# Designing a nanobody against the mRNA interferase RelE/StbE

A tryptophan on a helix is the landmark of this site on RelE/StbE, an mRNA interferase from Pseudomonadota. Around it lie leucines, a methionine, several arginines and a stretch of β-strand. All the structures and binding effects described here are computed predictions, and none has been measured.

Target sequence: MKTYELKFRKNALKEWNRLDATVRRQLSRKLMERLVEPRVESARLSDMPGCYKIKLVASGYRLIYQVIDGELVVLVIAIGKREADAAYRKAHIRLK

Starting nanobody (VHH): QVKLEESGGGLVQAGGSLRLSCAASERLLSSILIAWFRQAPGAEREFVAVIRWSDGSTYYADSVKGRFTISRDNAKVTVYLQMNNLKREDTAVYFCAVILIGTNPRRPEEVIYWGQGTQVTVSS

Predicted complex (target, then binder):
Amino acid sequence: MKTYELKFRKNALKEWNRLDATVRRQLSRKLMERLVEPRVESARLSDMPGCYKIKLVASGYRLIYQVIDGELVVLVIAIGKREADAAYRKAHIRLK
Amino acid sequence: QVKLEESGGGLVQAGGSLRLSCAASERLLSSILIAWFRQAPGAEREFVAVIRWSDGSTYYADSVKGRFTISRDNAKVTVYLQMNNLKREDTAVYFCAVILIGTNPRRPEEVIYWGQGTQVTVSS
Repeated sequence: MKTYELKFRKNALKEWNRLDATVRRQLSRKLMERLVEPRVESARLSDMPGCYKIKLVASGYRLIYQVIDGELVVLVIAIGKREADAAYRKAHIRLK
Repeated sequence: QVKLEESGGGLVQAGGSLRLSCAASERLLSSILIAWFRQAPGAEREFVAVIRWSDGSTYYADSVKGRFTISRDNAKVTVYLQMNNLKREDTAVYFCAVILIGTNPRRPEEVIYWGQGTQVTVSS
């Protein structure tokens, strides 16, 4: 069974390191699941090919990642709170 | 869900050695760290050692450097902690822990999954 390697874009790593530990731990658990099976249809972002989201309902955080099958990589693009679609806007800009 | 099972704890005389094992229930991801923490009575859990699963690189707390060695066996999906020249202050419950790369492995609040722990008691 193939599993994916986790990588962070530089800006996303800064956002990751600024999270409080509880939020980071919750995102970590979900990321570990996605490293085994990264293409979750219900989490797909239709206007950003190959990108998916993880959301934490209680804290309102969103994480956007890109799946790169040729390299077996899950690349974290952006992390942000739900308000004003911060993570989505960041990811959209960063992938340009 | 990764389950961790520690073993190898027990009673040992000061100056003695023990080897702890941490067996994982399933194949481990390349992007994780496996760490050992310990907790003495009345204290908080403290970092002991960590190994990166992908390449075997290691890091140790100053208090155990030179006496403890962390290692892995990919085929058995197991991490070991070889503890030599044990001292009374090494008495604690030792916990195996899974941590995702990109975080500080020295902080127990970063741990995703904990094992149940194994008791190490060093007698004089």

Residues are numbered sequentially along each chain, without an antibody numbering scheme. In the starting model, the binder's CDR1 meets the target's N-terminal segment and its M32 and L35, while CDR3 runs across the tryptophan, W16, and the helical face from A21 to M32.

Every mutation is in the binder. Each mutant is built on and compared with the incumbent, the best design up to that point.

## L100Y

Q: Is L100Y predicted to improve complementarity with the target?

A: No, predicted binding is far worse. In CDR3, L100 nestles among the target's L6, W16, S28 and L31, whereas the tyrosine mutant cannot be placed reliably on the target. This mostly nonpolar hollow probably lacks room for a rigid ring tipped with a hydroxyl.

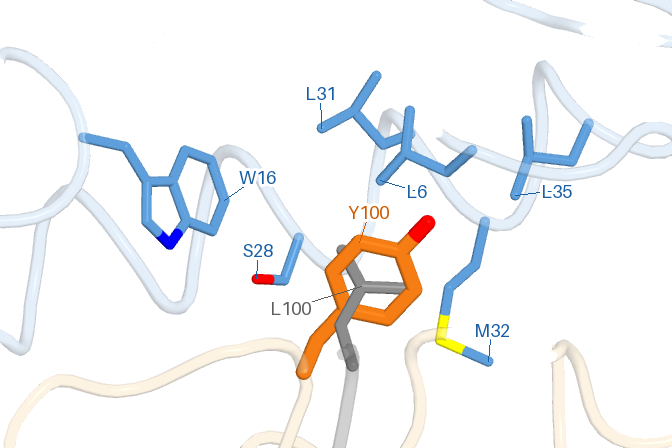
L100Y, with the old side chain in gray, the new one in orange, and target residues including L6, W16, S28 and L31 in blue. Throughout, dashed lines are the polar contacts of just the one model drawn; the description keeps to bonds found in a majority of the models.

## T103Y

Q: True or false: T103Y weakens predicted binding.

A: True, and by a wide margin. The small CDR3 threonine rests against the target's W16 and R24, and with tyrosine no convincing complex emerges. An aromatic ring can stack well on either kind of side chain, but here it may simply be too large.

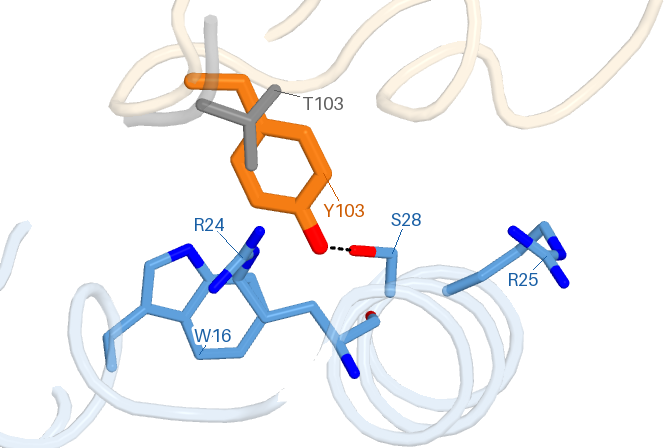
T103Y beside the target's W16, R24, R25 and S28.

## S31N

Q: Might the S31N mutant be expected to bind more poorly?

A: Yes, much poorer binding is expected. S31 in CDR1 lies against the target's L6 and hydrogen-bonds to its backbone. With asparagine, the binding position becomes uncertain. Asparagine can form hydrogen bonds too, but its extra length probably fits badly so near the strand.

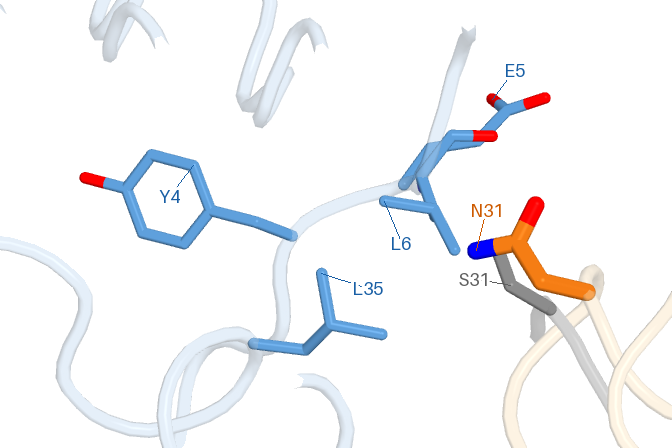
S31N with the target's Y4, E5, L6 and L35.

## S30P/S31D

Q: Does S30P/S31D give a better modelled fit?

A: No, predicted binding falls sharply. S30 only grazes the target's Y4 and E5, but P30 settles against T3, M32, L35 and V36, while the binder's L29 loses its hold on T3, M32 and L35. D31 gives up the hydrogen bond to L6 and sits against the similarly negative E5.

New contacts from binder L28 to target M1, and a salt bridge from binder R52 to E5, evidently do not compensate. Either the rearranged loop or the repulsion could be responsible.

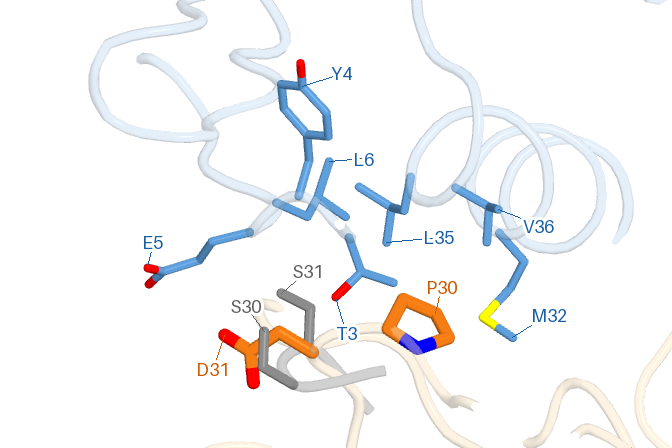
S30P/S31D among target residues including T3, E5, L6, M32, L35 and V36.

## R107Y

Q: True or false: R107Y makes the nanobody a weaker binder in the model.

A: True, it is predicted to be weaker. R107 in CDR3 sits near the target's R24, another positive charge, and the tyrosine makes no lasting contact with the target. Removing a repulsion would ordinarily help, so the contacts leave this result unexplained.

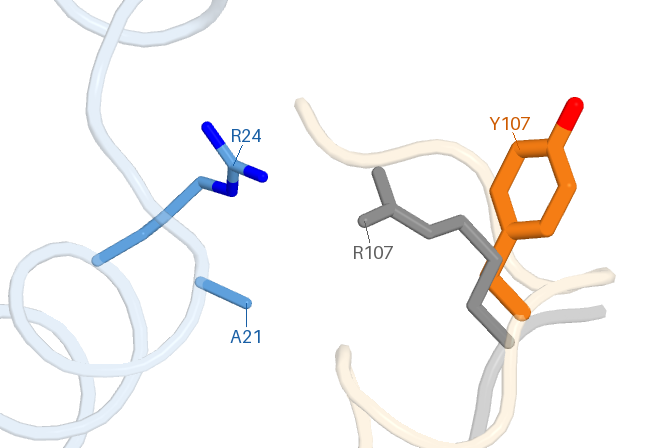
R107Y near the target's A21 and R24.

## S30T/S31E/G102S/T103S

Q: Might S30T/S31E/G102S/T103S be expected to bind less well?

A: Yes, far less well, and the model finds no dependable arrangement. The mutations alter the peripheral S30, the S31 that bonds to target L6, the G102 whose backbone bonds to W16, and the T103 that touches W16 and R24. A glutamate near the target's E5 is a plausible liability, but no single mutation can be blamed.

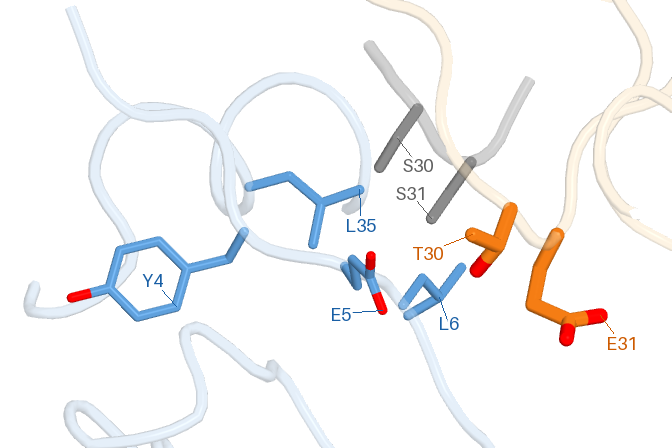
The S30T/S31E part of the mutant, with the target's Y4, E5, L6 and L35.

## V111A

Q: Is V111A predicted to improve the fit to the target?

A: Yes, predicted binding improves, and this mutant becomes the incumbent. Valine and alanine at this CDR3 position both just brush the target's R25, so the contacts offer no explanation. A smaller side chain might let the loop settle more easily.

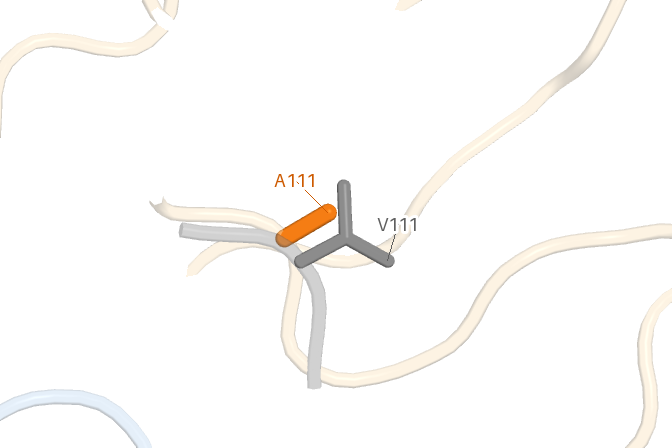
V111A, with no target residue near enough to be drawn.

## I34V/R106T/R107N/I112P

Q: True or false: I34V/R106T/R107N/I112P lowers predicted affinity.

A: True, it falls below that of the V111A incumbent. Binder positions 34 and 106 make no persistent target contact before or after, and N107 leaves the vicinity of R24 without finding a partner. I112 lies on the target's S28, R29 and M32, while P112 shifts to R25, R29 and M32. The binder's S31 also stops pressing against L6. The cost cannot be assigned to any one mutation.

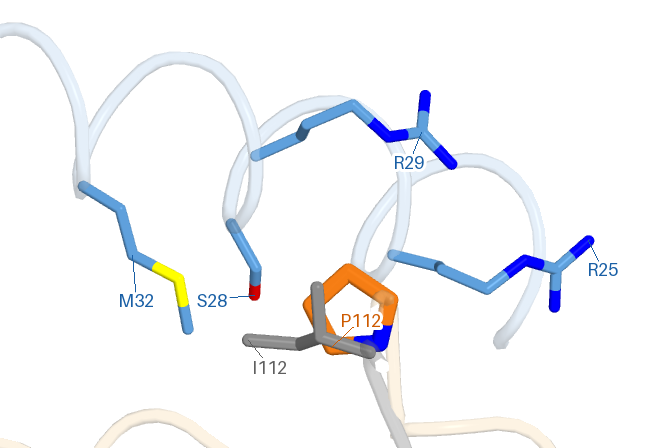
I112P with the target's R25, S28, R29 and M32.

## S30L/A111L

Q: Should we expect poorer binding from S30L/A111L?

A: Yes, much poorer, with no trustworthy modelled complex. Both original residues are at the fringe of the interface, S30 by the target's Y4 and E5 and A111 by R25. Leucine may crowd either loop. That would agree with the gain from shrinking position 111, though the two effects are not separated here.

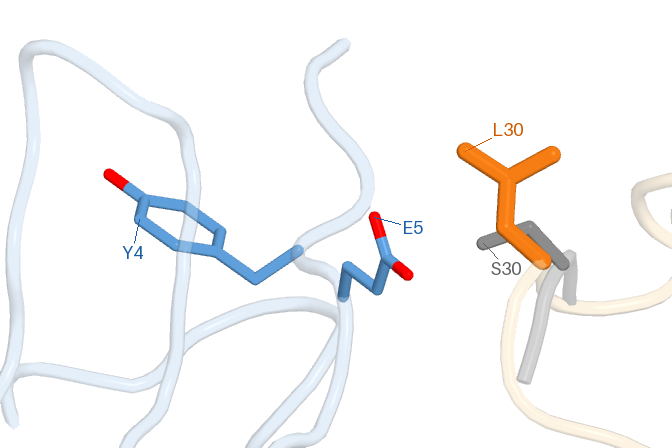
S30L beside the target's Y4 and E5.

## S30Y

Q: Does S30Y improve predicted complementarity?

A: No, predicted binding worsens greatly. Serine skims the target's Y4 and E5, and the much larger tyrosine skims only E5. The binder's R27 also loses a hydrogen bond, seen in the incumbent, to the backbone of target M1. The ring seems to disturb CDR1 while offering nothing in return.

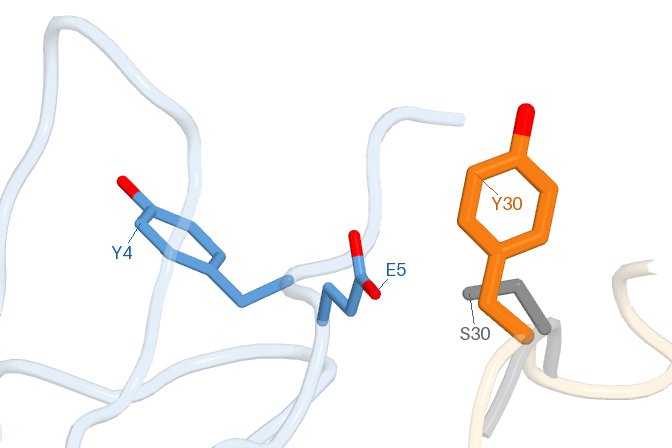
S30Y next to the target's Y4 and E5.

## S31M/G102M/R107Y/E110P

Q: True or false: S31M/G102M/R107Y/E110P is predicted to be a weaker binder.

A: True, far weaker, and its placement on the target is unresolved. M31 lacks the hydroxyl that serine offers near the L6 backbone, and P110 cannot make the salt bridge that E110 forms with target R24. The mutant also repeats the unfavorable R107Y. These likely costs obscure any effect of replacing G102, which in the incumbent only lightly meets the target's F8, L13, W16 and N17.

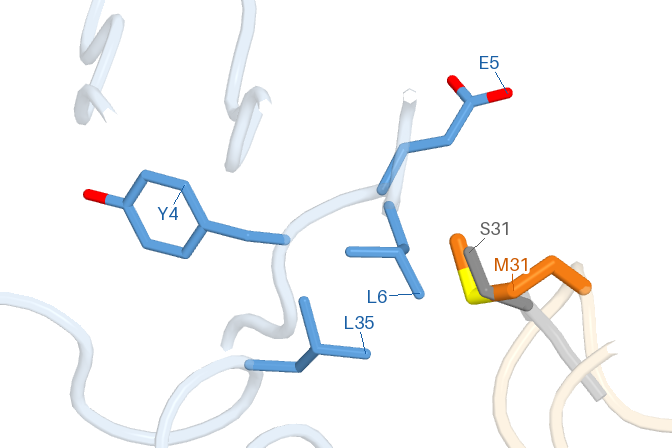
S31M with the target's Y4, E5, L6 and L35.

## I101V

Q: Might I101V be expected to bind more poorly?

A: Yes, a large drop is predicted. I101 in CDR3 leans on the target's L6, whereas valine, one carbon shorter, makes only glancing contact with L6 and F8. The binder also loses the S31 contact against L6 and the R27 bond to M1. Leaving L6 less covered probably accounts for some of the drop.

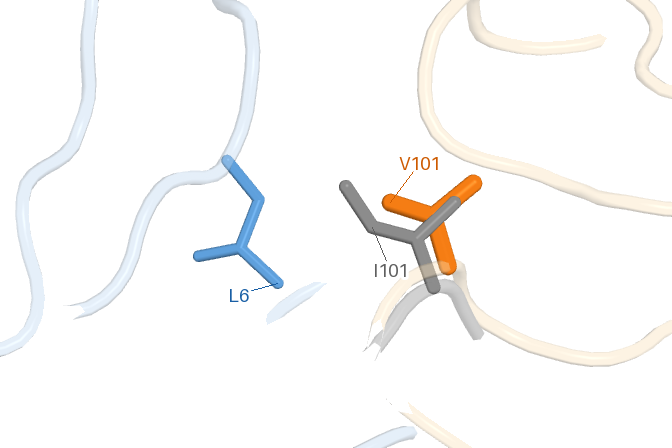
I101V beside the target's L6.

## G102F/R106T

Q: Is G102F/R106T predicted to fit the target better?

A: Yes, predicted binding improves, making this the new incumbent, with V111A retained. Where glycine has only faint contacts, F102 lies against the target's L6, K7, F8 and L13 and makes a backbone hydrogen bond to W16. The binder's I32 and L100 also gain contact with M32.

Position 106 stays clear of the target, so filling a nonpolar patch with the ring is the likelier cause, though G102F is not tested alone. I101 and S31 no longer press on L6, and the R27 bond to M1 goes. Similar losses accompany I101V, but here the ring may take over covering L6.

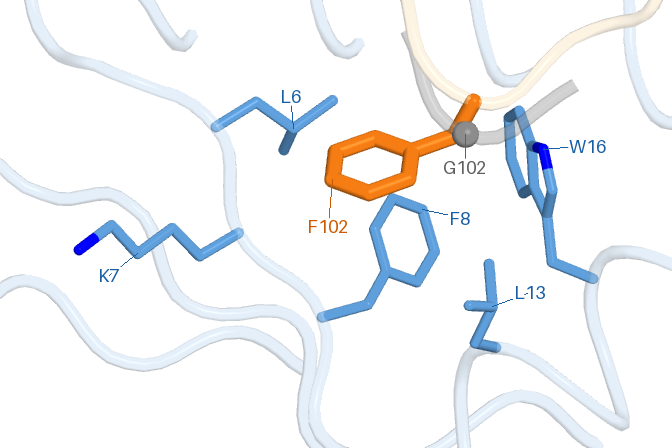
G102F among the target's L6, K7, F8, L13 and W16.

## I32V/I34V/I99L/I112P

Q: True or false: I32V/I34V/I99L/I112P weakens predicted binding.

A: False, it is predicted to be stronger, and all four mutations join the incumbent. V32 eases away from the target's M32, L99 comes just within reach of it, and position 34 remains out of contact. P112 trades isoleucine's S28 contact and backbone hydrogen bond to R29 for contact with R25, still touching R29 and M32. Elsewhere, binder T103 regains W16 and R24, and Y113 reaches R29.

Proline may steady CDR3 in a useful shape, but the credit belongs to the group. I34V and I112P also appear in an earlier, weaker mutant, so their companions evidently matter.

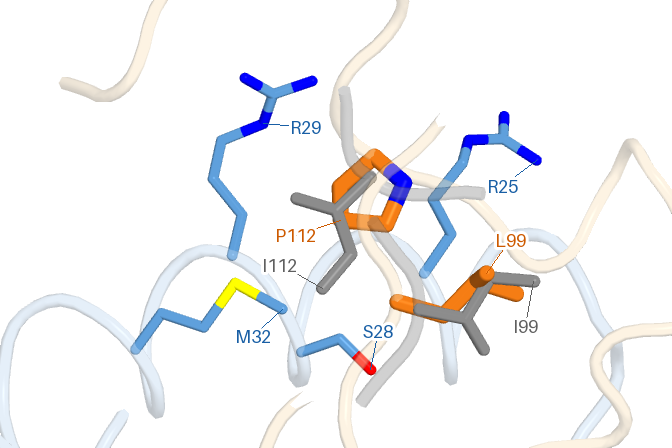
I99L/I112P with the target's R25, S28, R29 and M32.

## F102I/R107W

Q: Would F102I/R107W be expected to bind more poorly?

A: Yes, much more poorly. I102 touches the target's F8 and W16 but gives up L6, K7, L13 and the backbone hydrogen bond. W107 hardly reaches R24. Although binder E110 gains contact against R24, L100 loses W16, and T103 loses both W16 and R24. A branched side chain probably fills the patch less well than a flat ring, though R107W may share the blame.

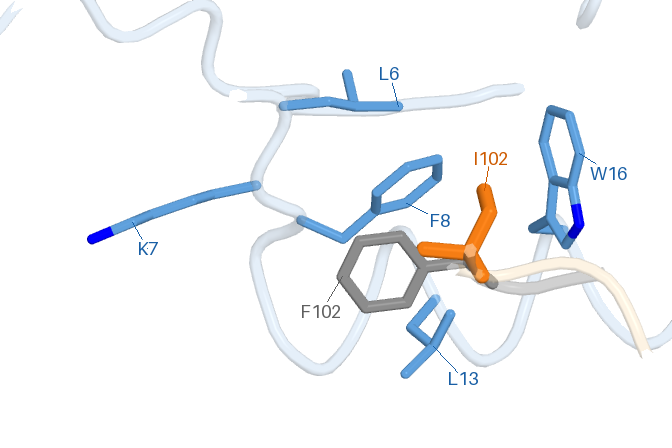
F102I among the target's L6, K7, F8, L13 and W16.

## L29I/R107I

Q: Does L29I/R107I improve the modelled interface?

A: No, predicted binding is about unchanged, and the incumbent stays. I29 meets the target's T3, M32 and L35 just as leucine does. I107 removes the positive charge near R24 but finds no stable contact. Meanwhile, binder L100 and P112 lose M32, and E109 loses A21. Small gains and losses may cancel.

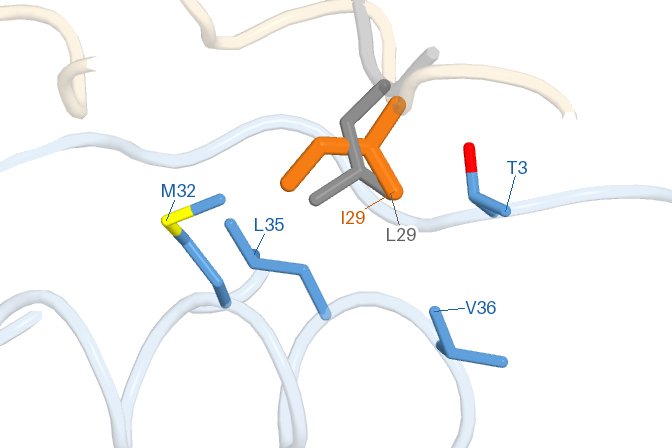
L29I with the target's T3, M32, L35 and V36.

## The final design

The best design overall carries I32V/I34V/I99L/G102F/R106T/V111A/I112P. It is predicted to bind far better than the starting nanobody, and its interface is modelled with confidence.

Final sequence: QVKLEESGGGLVQAGGSLRLSCAASERLLSSVLVAWFRQAPGAEREFVAVIRWSDGSTYYADSVKGRFTISRDNAKVTVYLQMNNLKREDTAVYFCAVLLIFTNPTRPEEAPYWGQGTQVTVSS

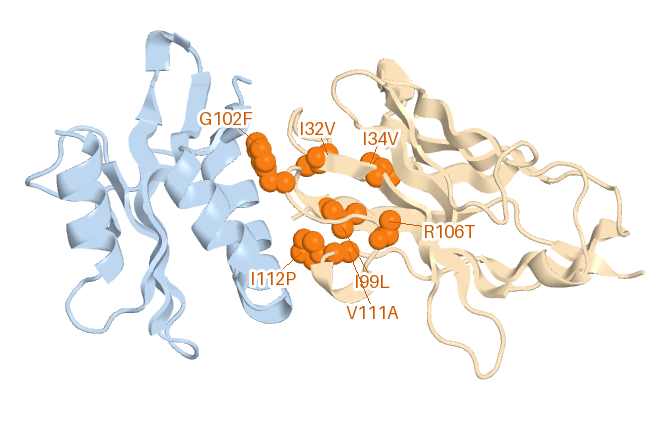
The whole final complex, with the target in pale blue, the binder in pale orange and the side chains that differ from the start as orange spheres.

## What this target wants

The predictions favor a nonpolar center with closely fitted side chains. Binder L100 sits among the target's L6, W16, S28, L31 and M32, and F102 spreads its ring over L6, K7, F8 and L13. Next to them, they favor isoleucine over valine at 101 and a compact threonine at 103, against W16 and R24.

In CDR1, they favor leucine or perhaps isoleucine at 29 for the target's T3, M32 and L35, serine at 30, and serine at 31 to bond with the L6 backbone.

Along the target's arginine-rich helix, the favored design keeps binder E110 paired with R24, the E109 backbone bonded to R25, and P112 and Y113 against R29 and M32. A small alanine suits position 111.

The predictions discourage tyrosine at binder positions 30, 100, 103 and 107, and longer or acidic residues at 31. They also give no support for replacing R107 merely because it lies near the target's R24, since no mutant that removes it is predicted to bind better.